# Substitutions in a minibinder for L1c

The target was L1c from Saccharomycetales: MAPNTSRKQKITKTFTVDVSSPVENGVFDPAAYAKYLIDHIKVEGAVGNLGNAVTVQENGSVVTVVSTTKFSGKYLKYLTKKYLKKNQLRDWIRFVSTKTNEYKLSFYQVTPEDEEEDEE

The starting design was an 89-residue minibinder: SRERAREVIRRIKEILARGEEVTLDEARELVRLIRELAAMREFRRFRRHYRRLARRLEGLVAEGRDGSHPLTRASFVMLQLVVDVAEAQ

Here is the predicted structure of the unmutated complex.
């Protein structure tokens, strides 16, 4: 049952998601988001199987995921987008990388659009 | 007209300042005001932003979600952002 592979150094990765902007605006609950991650992260193909491999904590307005297994920022982005859609926030809030393994939730930026084609 | 645009924007800001206390009637007024801005020539470059906001806020109002509802407040945040950027132009 325990697969044994070539010895490679176990790597601990830490991912952070700063959710302060939507929290300050009263539209986001970090504890609910953290619980969603806990409930939906798959380890060895199964949800609810975090054990020692993945921990999720929220501290104020920052949610932290610490992992010693395969876990990527792309996977975190995927789960976060699903959470935002489930809570009807996807149209308002973006998941943005600020640097390696550090992210934030922010409202969409507004830019003027270039179109002046009037329909006939 | 520019005079009407200022009046509309002033009223929008008055309503938004009430935040959680914004009533359904006031939110319906916001929908109408946003659509009025969307129809003005001076805001054509923001027309799709305003139309999208109006449609979403209208849906929330139809569900009875006044200013105390988180999604309605998210709409208010976005509306304020669009108005601020448009005024800076």
């Amino acid at each position: 049952m325990a697969p044994n592979t070539s010895r490679k150094q176990k790597i601990t990765k830490t991912f952070t998601v700063d959710v302060s902007s939507p929290v300050e605006n009263g539209v986001f609950d970090p504890a609910a988001y953290a619980k969603y991650l806990i409930d939906h992260i798959k380890v060895e193909g199964a949800v609810g199987n975090l054990g020692n491999a993945v921990t999720v904590q929220e501290n104020g307005s920052v949610v932290t995921v610490v992992s010693t297994t395969k876990f990527s920022g792309k996977y975190l982005k995927y789960l976060t987008k699903k959470y935002l859609k489930k809570n009807q926030l996807r149209d308002w809030i973006r998941f943005v990388s600020t640097k390696t393994n550090e992210y934030k939730l922010s409202f969409y930026q507004v830019t003027p659009e270039d179109e002046e084609e009037d329909e006939e | 007209s520019r005079e009407r645009a200022r009046e509309v924007i002033r009223r929008i800001k008055e309503i938004l300042a009430r935040g959680e206390e914004v009533t359904l009637d006031e939110a319906r007024e916001l929908v109408r005001l946003i659509r009025e801005l969307a129809a003005m020539r001076e805001f054509r470059r923001f027309r799709r932003h305003y139309r999208r906001l109006a449609r979403r806020l209208e849906g929330l109002v139809a569900e009875g979600r006044d200013g105390s509802h988180p999604l309605t407040r998210a709409s208010f945040v976005m509306l304020q952002l669009v108005v601020d950027v448009a005024e800076a132009q």

All structures and effects described here were predicted by a structural model and, though plausible, have not been checked by experiment.

## Binder helix 4 and the segments before it

Round 1 placed two aromatic rings on binder helix 4 with A74F/V85F. The parent sequence could not be placed reliably on the target, so none of its residues had assignable contacts. The pair was computed to be unfavorable and was dropped. The variant's position was also uncertain, leaving no structural explanation.

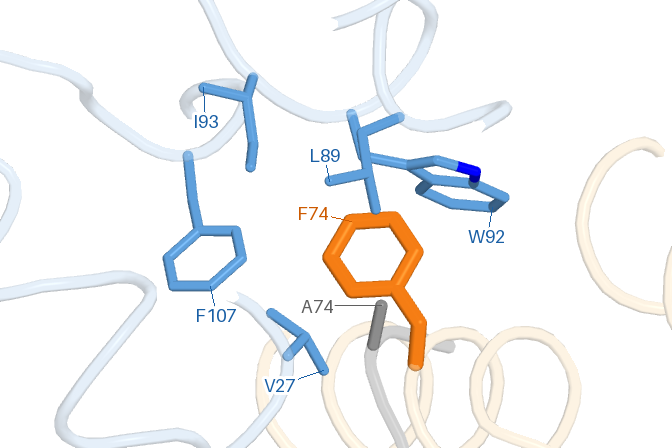
A74F is shown with target V27, L89, W92 and F107, with the old side chain in gray, the new one in orange and target residues in blue. Dashes in these pictures mark polar contacts in a single prediction; the text counts only contacts that most of the models share.

In round 2, L81E/V85Y exchanged two aliphatic residues of helix 4 for an acid and an aromatic. Predicted binding was reduced, and no dependable binding mode emerged.

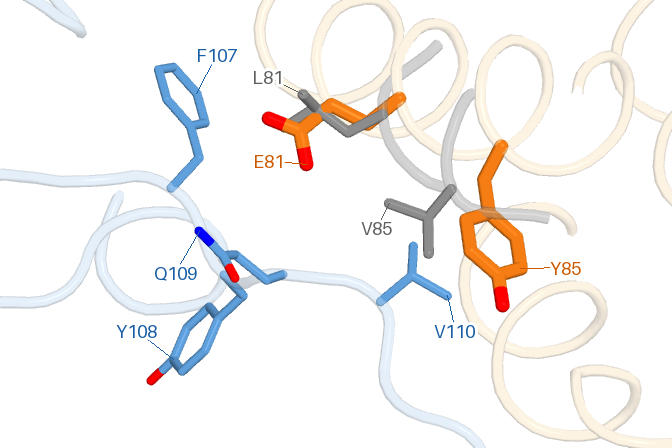
L81E/V85Y is shown with target F107, Y108, Q109 and V110.

Round 3, R56Q/R73Q/M78L, removed a positive charge from each of helices 3 and 4 and replaced a flexible methionine with leucine. Predicted binding was essentially unchanged, the complex remained ill defined, and the parent sequence was kept.

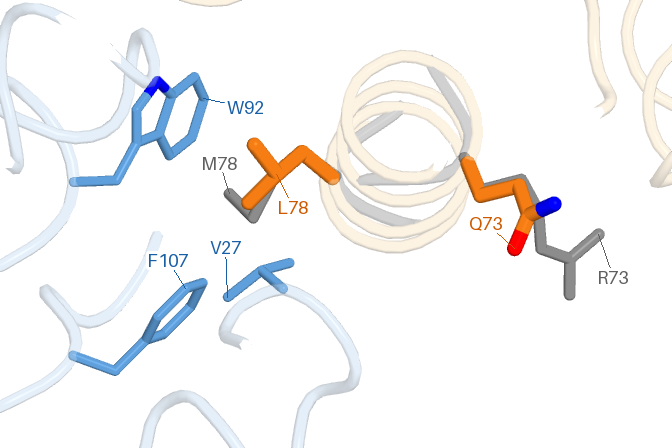
R73Q and M78L are shown with target V27, W92 and F107, with the old binder superimposed on the new pose.

Round 4 introduced amides in a loop and in helix 4 through R44N/L71Q. These were expected to have little effect on affinity and were not retained. The binder's placement stayed unresolved.

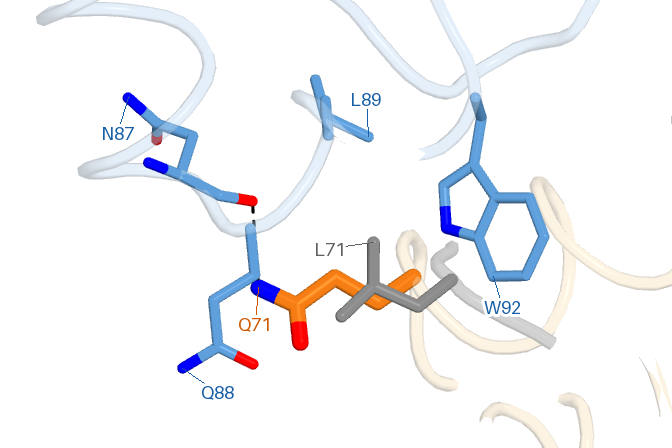
L71Q is shown with target N87, Q88, L89 and W92.

In round 5, R56A/V82L trimmed an arginine in helix 3 and enlarged a valine in helix 4. The combination was predicted to weaken binding, with no trustworthy contacts to show why.

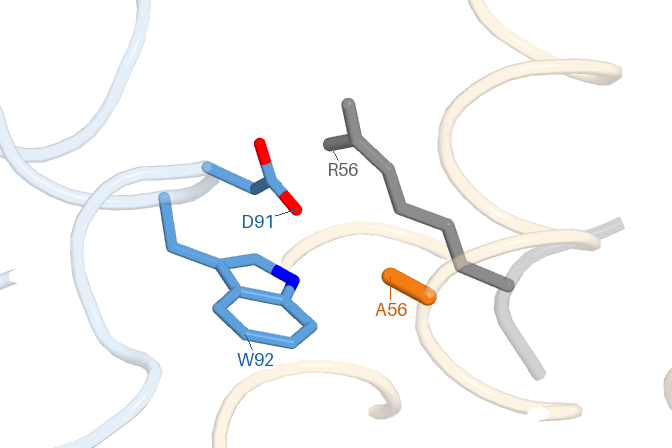
R56A is shown with target D91 and W92.

Round 6, F46Q/A74D/M78W, made a loop residue polar and added an acid and a bulky indole to helix 4. This was computed to be unfavorable, and the binder's orientation remained in doubt.

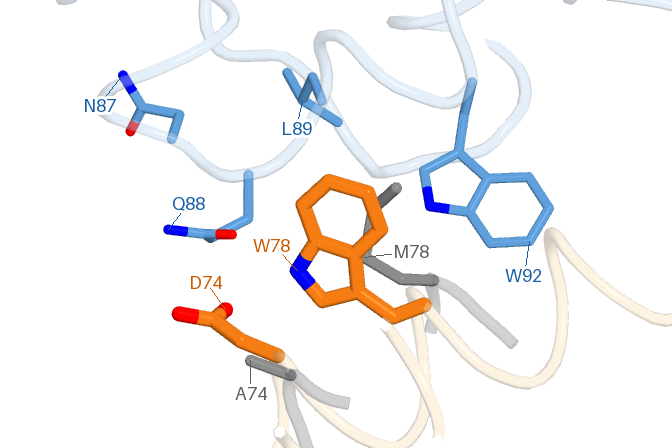
A74D and M78W are shown with target N87, Q88, L89 and W92, with the old binder superimposed on the new pose.

Round 7 shrank one helix 4 residue and enlarged another with A74G/V82L. Predicted binding was reduced. Glycine tends to destabilize helices, which may have contributed, but there was no reliable complex to interpret.

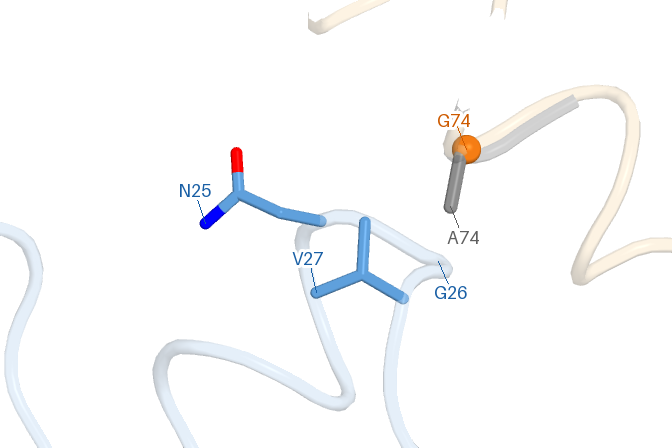
A74G is shown with target N25, G26 and V27, with the old binder superimposed on the new pose.

In round 8, H49Y/P70V replaced a histidine in helix 3 and a proline in helix 4. The substitutions were expected to reduce affinity, for reasons the uncertain structure could not reveal.

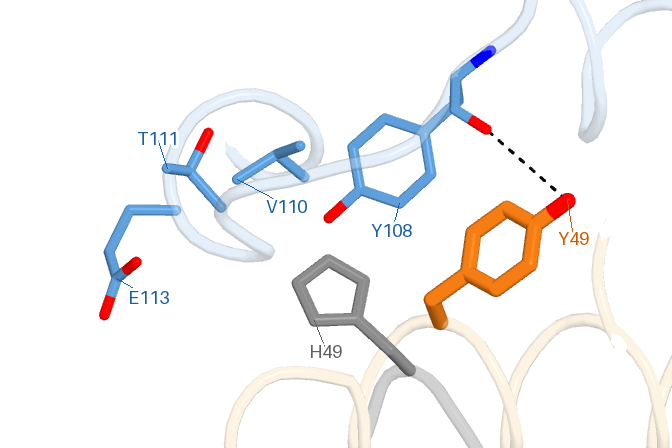
H49Y is shown with target Y108, V110, T111 and E113.

Round 9 put a proline and an aromatic ring into helix 4 with A74P/L81F. The pair was computed to be roughly neutral and gave no settled interface, so the starting design was still the parent sequence.

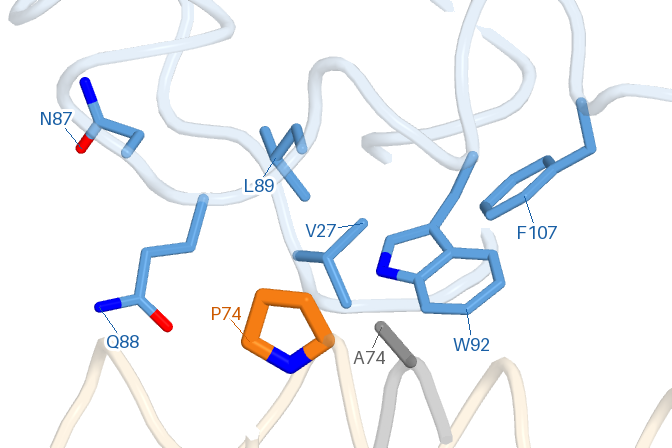
A74P is shown with target V27, Q88, L89, W92 and F107.

Round 10, E20K/L81K, substituted lysines for a loop glutamate and a helix 4 leucine, neither with an assignable partner. Predicted binding was improved, and the variant became the parent sequence. The binder now had a defined position, with K81 lying against target F107 and K20 making no consistent contact. Lysine's methylene chain can rest on an aromatic ring while its amine stays solvated. Both substitutions also made the binder more positive, which may have suited the target's acidic tail, so neither could be credited alone.

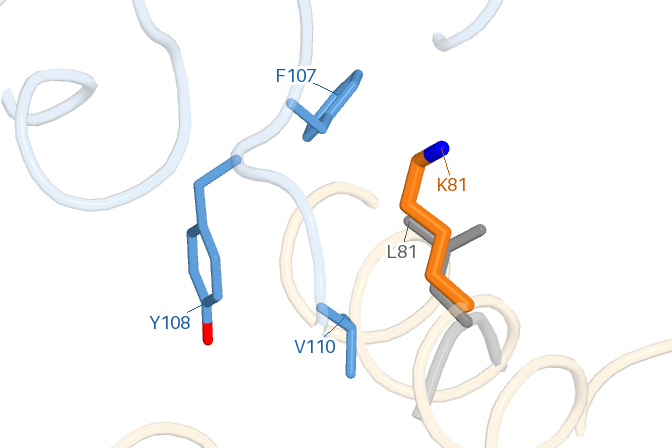
L81K is shown with target F107, Y108 and V110.

## Target W92, V110 and the acidic tail

Round 11 tested R48M/L71R/S75D. Binder R48, in helix 3, had rested against target E113, E116 and E119, while in helix 4, L71 met target Q88 and S75 grazed target W92. Predicted binding was about the same, and the parent sequence stood. D75 lay against target W92 and hydrogen bonded to it, and R71 still met target Q88. However, M48 only brushed target D114, and binder R44 lost its salt bridge to target E115. A gain at the tryptophan may have been canceled by a looser hold on the tail.

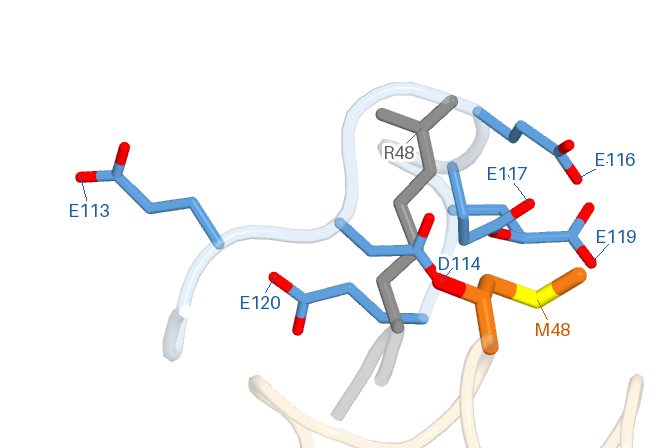
R48M is shown with target E113, D114, E116 and E119.

In round 12, S75I/V82S altered the serine that grazed target W92 and a helix 4 valine that contacted target V110. The pair was predicted to strengthen binding greatly and was carried forward. I75 packed against target W92, and S82 remained against target V110. Binder H49 lost its hydrogen bond to the backbone of target T111, and binder V85 lost contact with target V110. Covering the indole with a hydrophobic side chain plausibly outweighed these losses, although a smaller residue at position 82 may also have helped the helix settle.

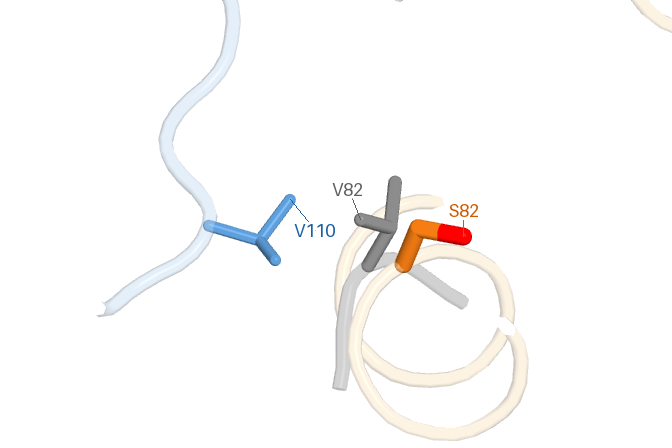
V82S is shown with target V110.

## Target D91 and P112

Round 13 combined F43L/F46L/R56K. In the binder loop before helix 3, F43 had no consistent target partner and F46 touched target V110 and P112. Binder R56 formed a salt bridge with target D91 and leaned on target W92. The set was expected to enhance affinity and entered the parent sequence. K56 preserved both interactions, L46 kept only target P112, and L43 still had no regular contact. Binder V85 regained target V110. Smaller loop residues may have allowed a closer fit, but the contacts did not single out a cause.

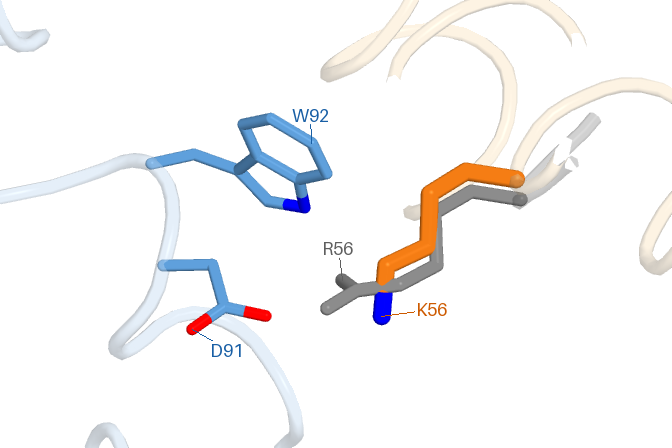
R56K is shown with target D91 and W92.

## The target surface along binder helix 4

Round 14 made three helix 4 substitutions, V77H/M78L/S82Q. V77 had sat against target N25 and F107, M78 against target W92, F107 and Y108, and S82 against target V110. The change was computed to be strongly unfavorable and was discarded. The binder could no longer be placed with confidence. A polar ring at 77, a branched chain at 78 or extra length at 82 could each have disturbed the packing, and their effects were not separated.

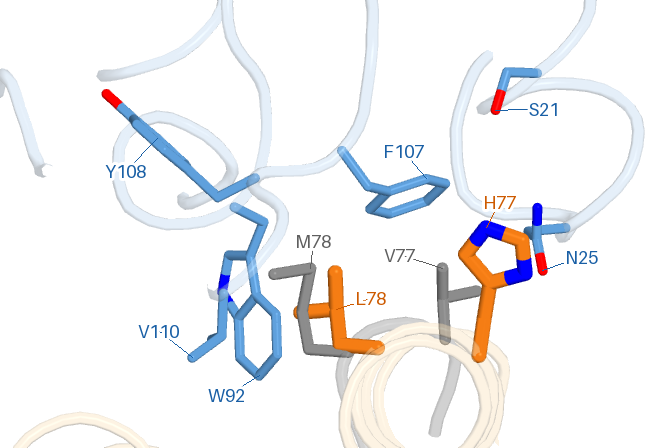
V77H and M78L are shown with target N25, W92, F107 and Y108.

In round 15, K81V/V85I changed a lysine that by then only skimmed target F107 through V110, and a valine that contacted target V110 and P112. Predicted binding was reduced, so the parent sequence was retained. V81 lay against target V110, and I85 kept the old valine's partners, but binder M78 lost target Y108 and binder S82 lost target V110. The two β-branched replacements may have shifted this target segment away from neighboring binder residues.

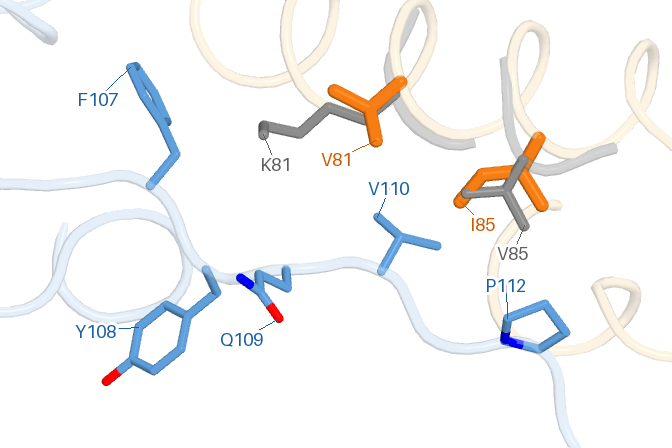
K81V/V85I is shown with target F107, Y108, Q109, V110 and P112.

Round 16 tested K56R/L71T. Binder K56 had paired with target D91 and leaned on target W92, while L71 covered target Q88 and L89. The substitutions were predicted to weaken binding and were not kept. R56 made the same contacts as the lysine. T71 retained target Q88 and hydrogen bonded to the backbone of target N87, but no longer reached target L89. Binder A74 moved from target W92 to V27, and binder R73 switched its hydrogen bond from the backbone of target N25 to that of G26. Helix 4 appeared to have slipped, perhaps giving up more in hydrophobic packing than the added hydrogen bond returned.

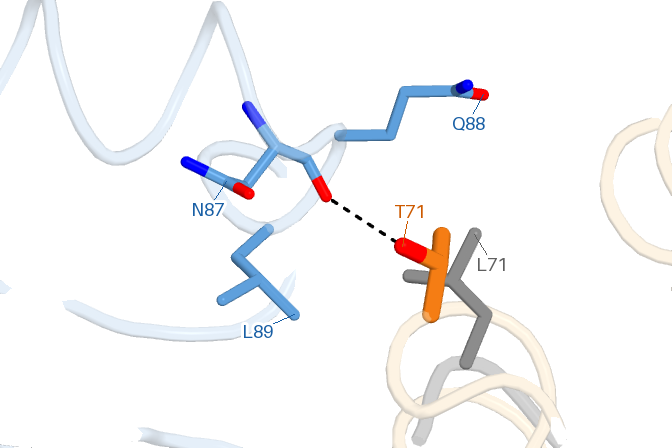
L71T is shown with target N87, Q88 and L89.

## The interface as a whole

The best design was that of round 13, carrying E20K/F43L/F46L/R56K/S75I/L81K/V82S. Its predicted binding was greatly improved over the start, and its interface was modeled with confidence.

Its sequence was: SRERAREVIRRIKEILARGKEVTLDEARELVRLIRELAAMRELRRLRRHYRRLARKLEGLVAEGRDGSHPLTRAIFVMLQKSVDVAEAQ

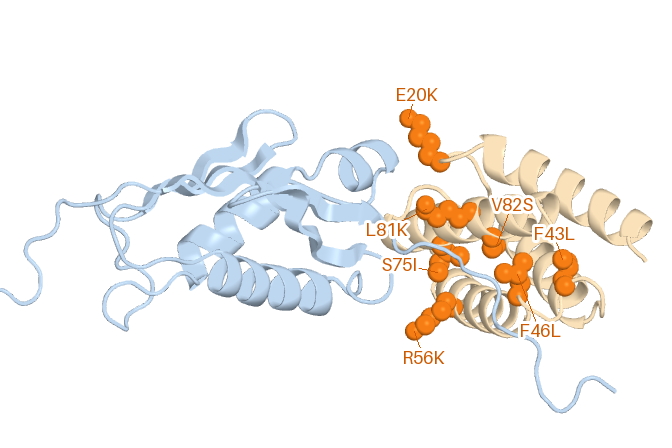
The final complex is shown with the target in pale blue, the binder in pale orange and side chains that differ from the start as orange spheres.

The predictions favored a hydrophobic face on binder helix 4, centered on target W92 and F107. Binder A74, I75 and M78 covered target W92, joined by L53 from helix 3. Binder V77 and M78 met target F107, and the methionine also reached target Y108. At one end of the helix, P70 lay on target V27, L71 lay on target Q88 and L89, and R73 hydrogen bonded to the backbone of target N25. At the other, the preferred combination was lysine at 81, a small residue at 82 and valine at 85, beside target V110.

Around this core, the favored design matched target acids with basic side chains. Binder R52 and K56 paired with target D91, R48 with target E113, and R44 with target E115. Binder R45 held the backbone of target E113, while L46 and H49 rested on target P112 and V110, respectively.

The predictions disfavored combinations that put leucine or glutamine at binder position 82, enlarged V85, shortened L71 to threonine, or replaced V77 and M78 together. Because every substitution was tested alongside others, these cautions apply most firmly to the combinations themselves.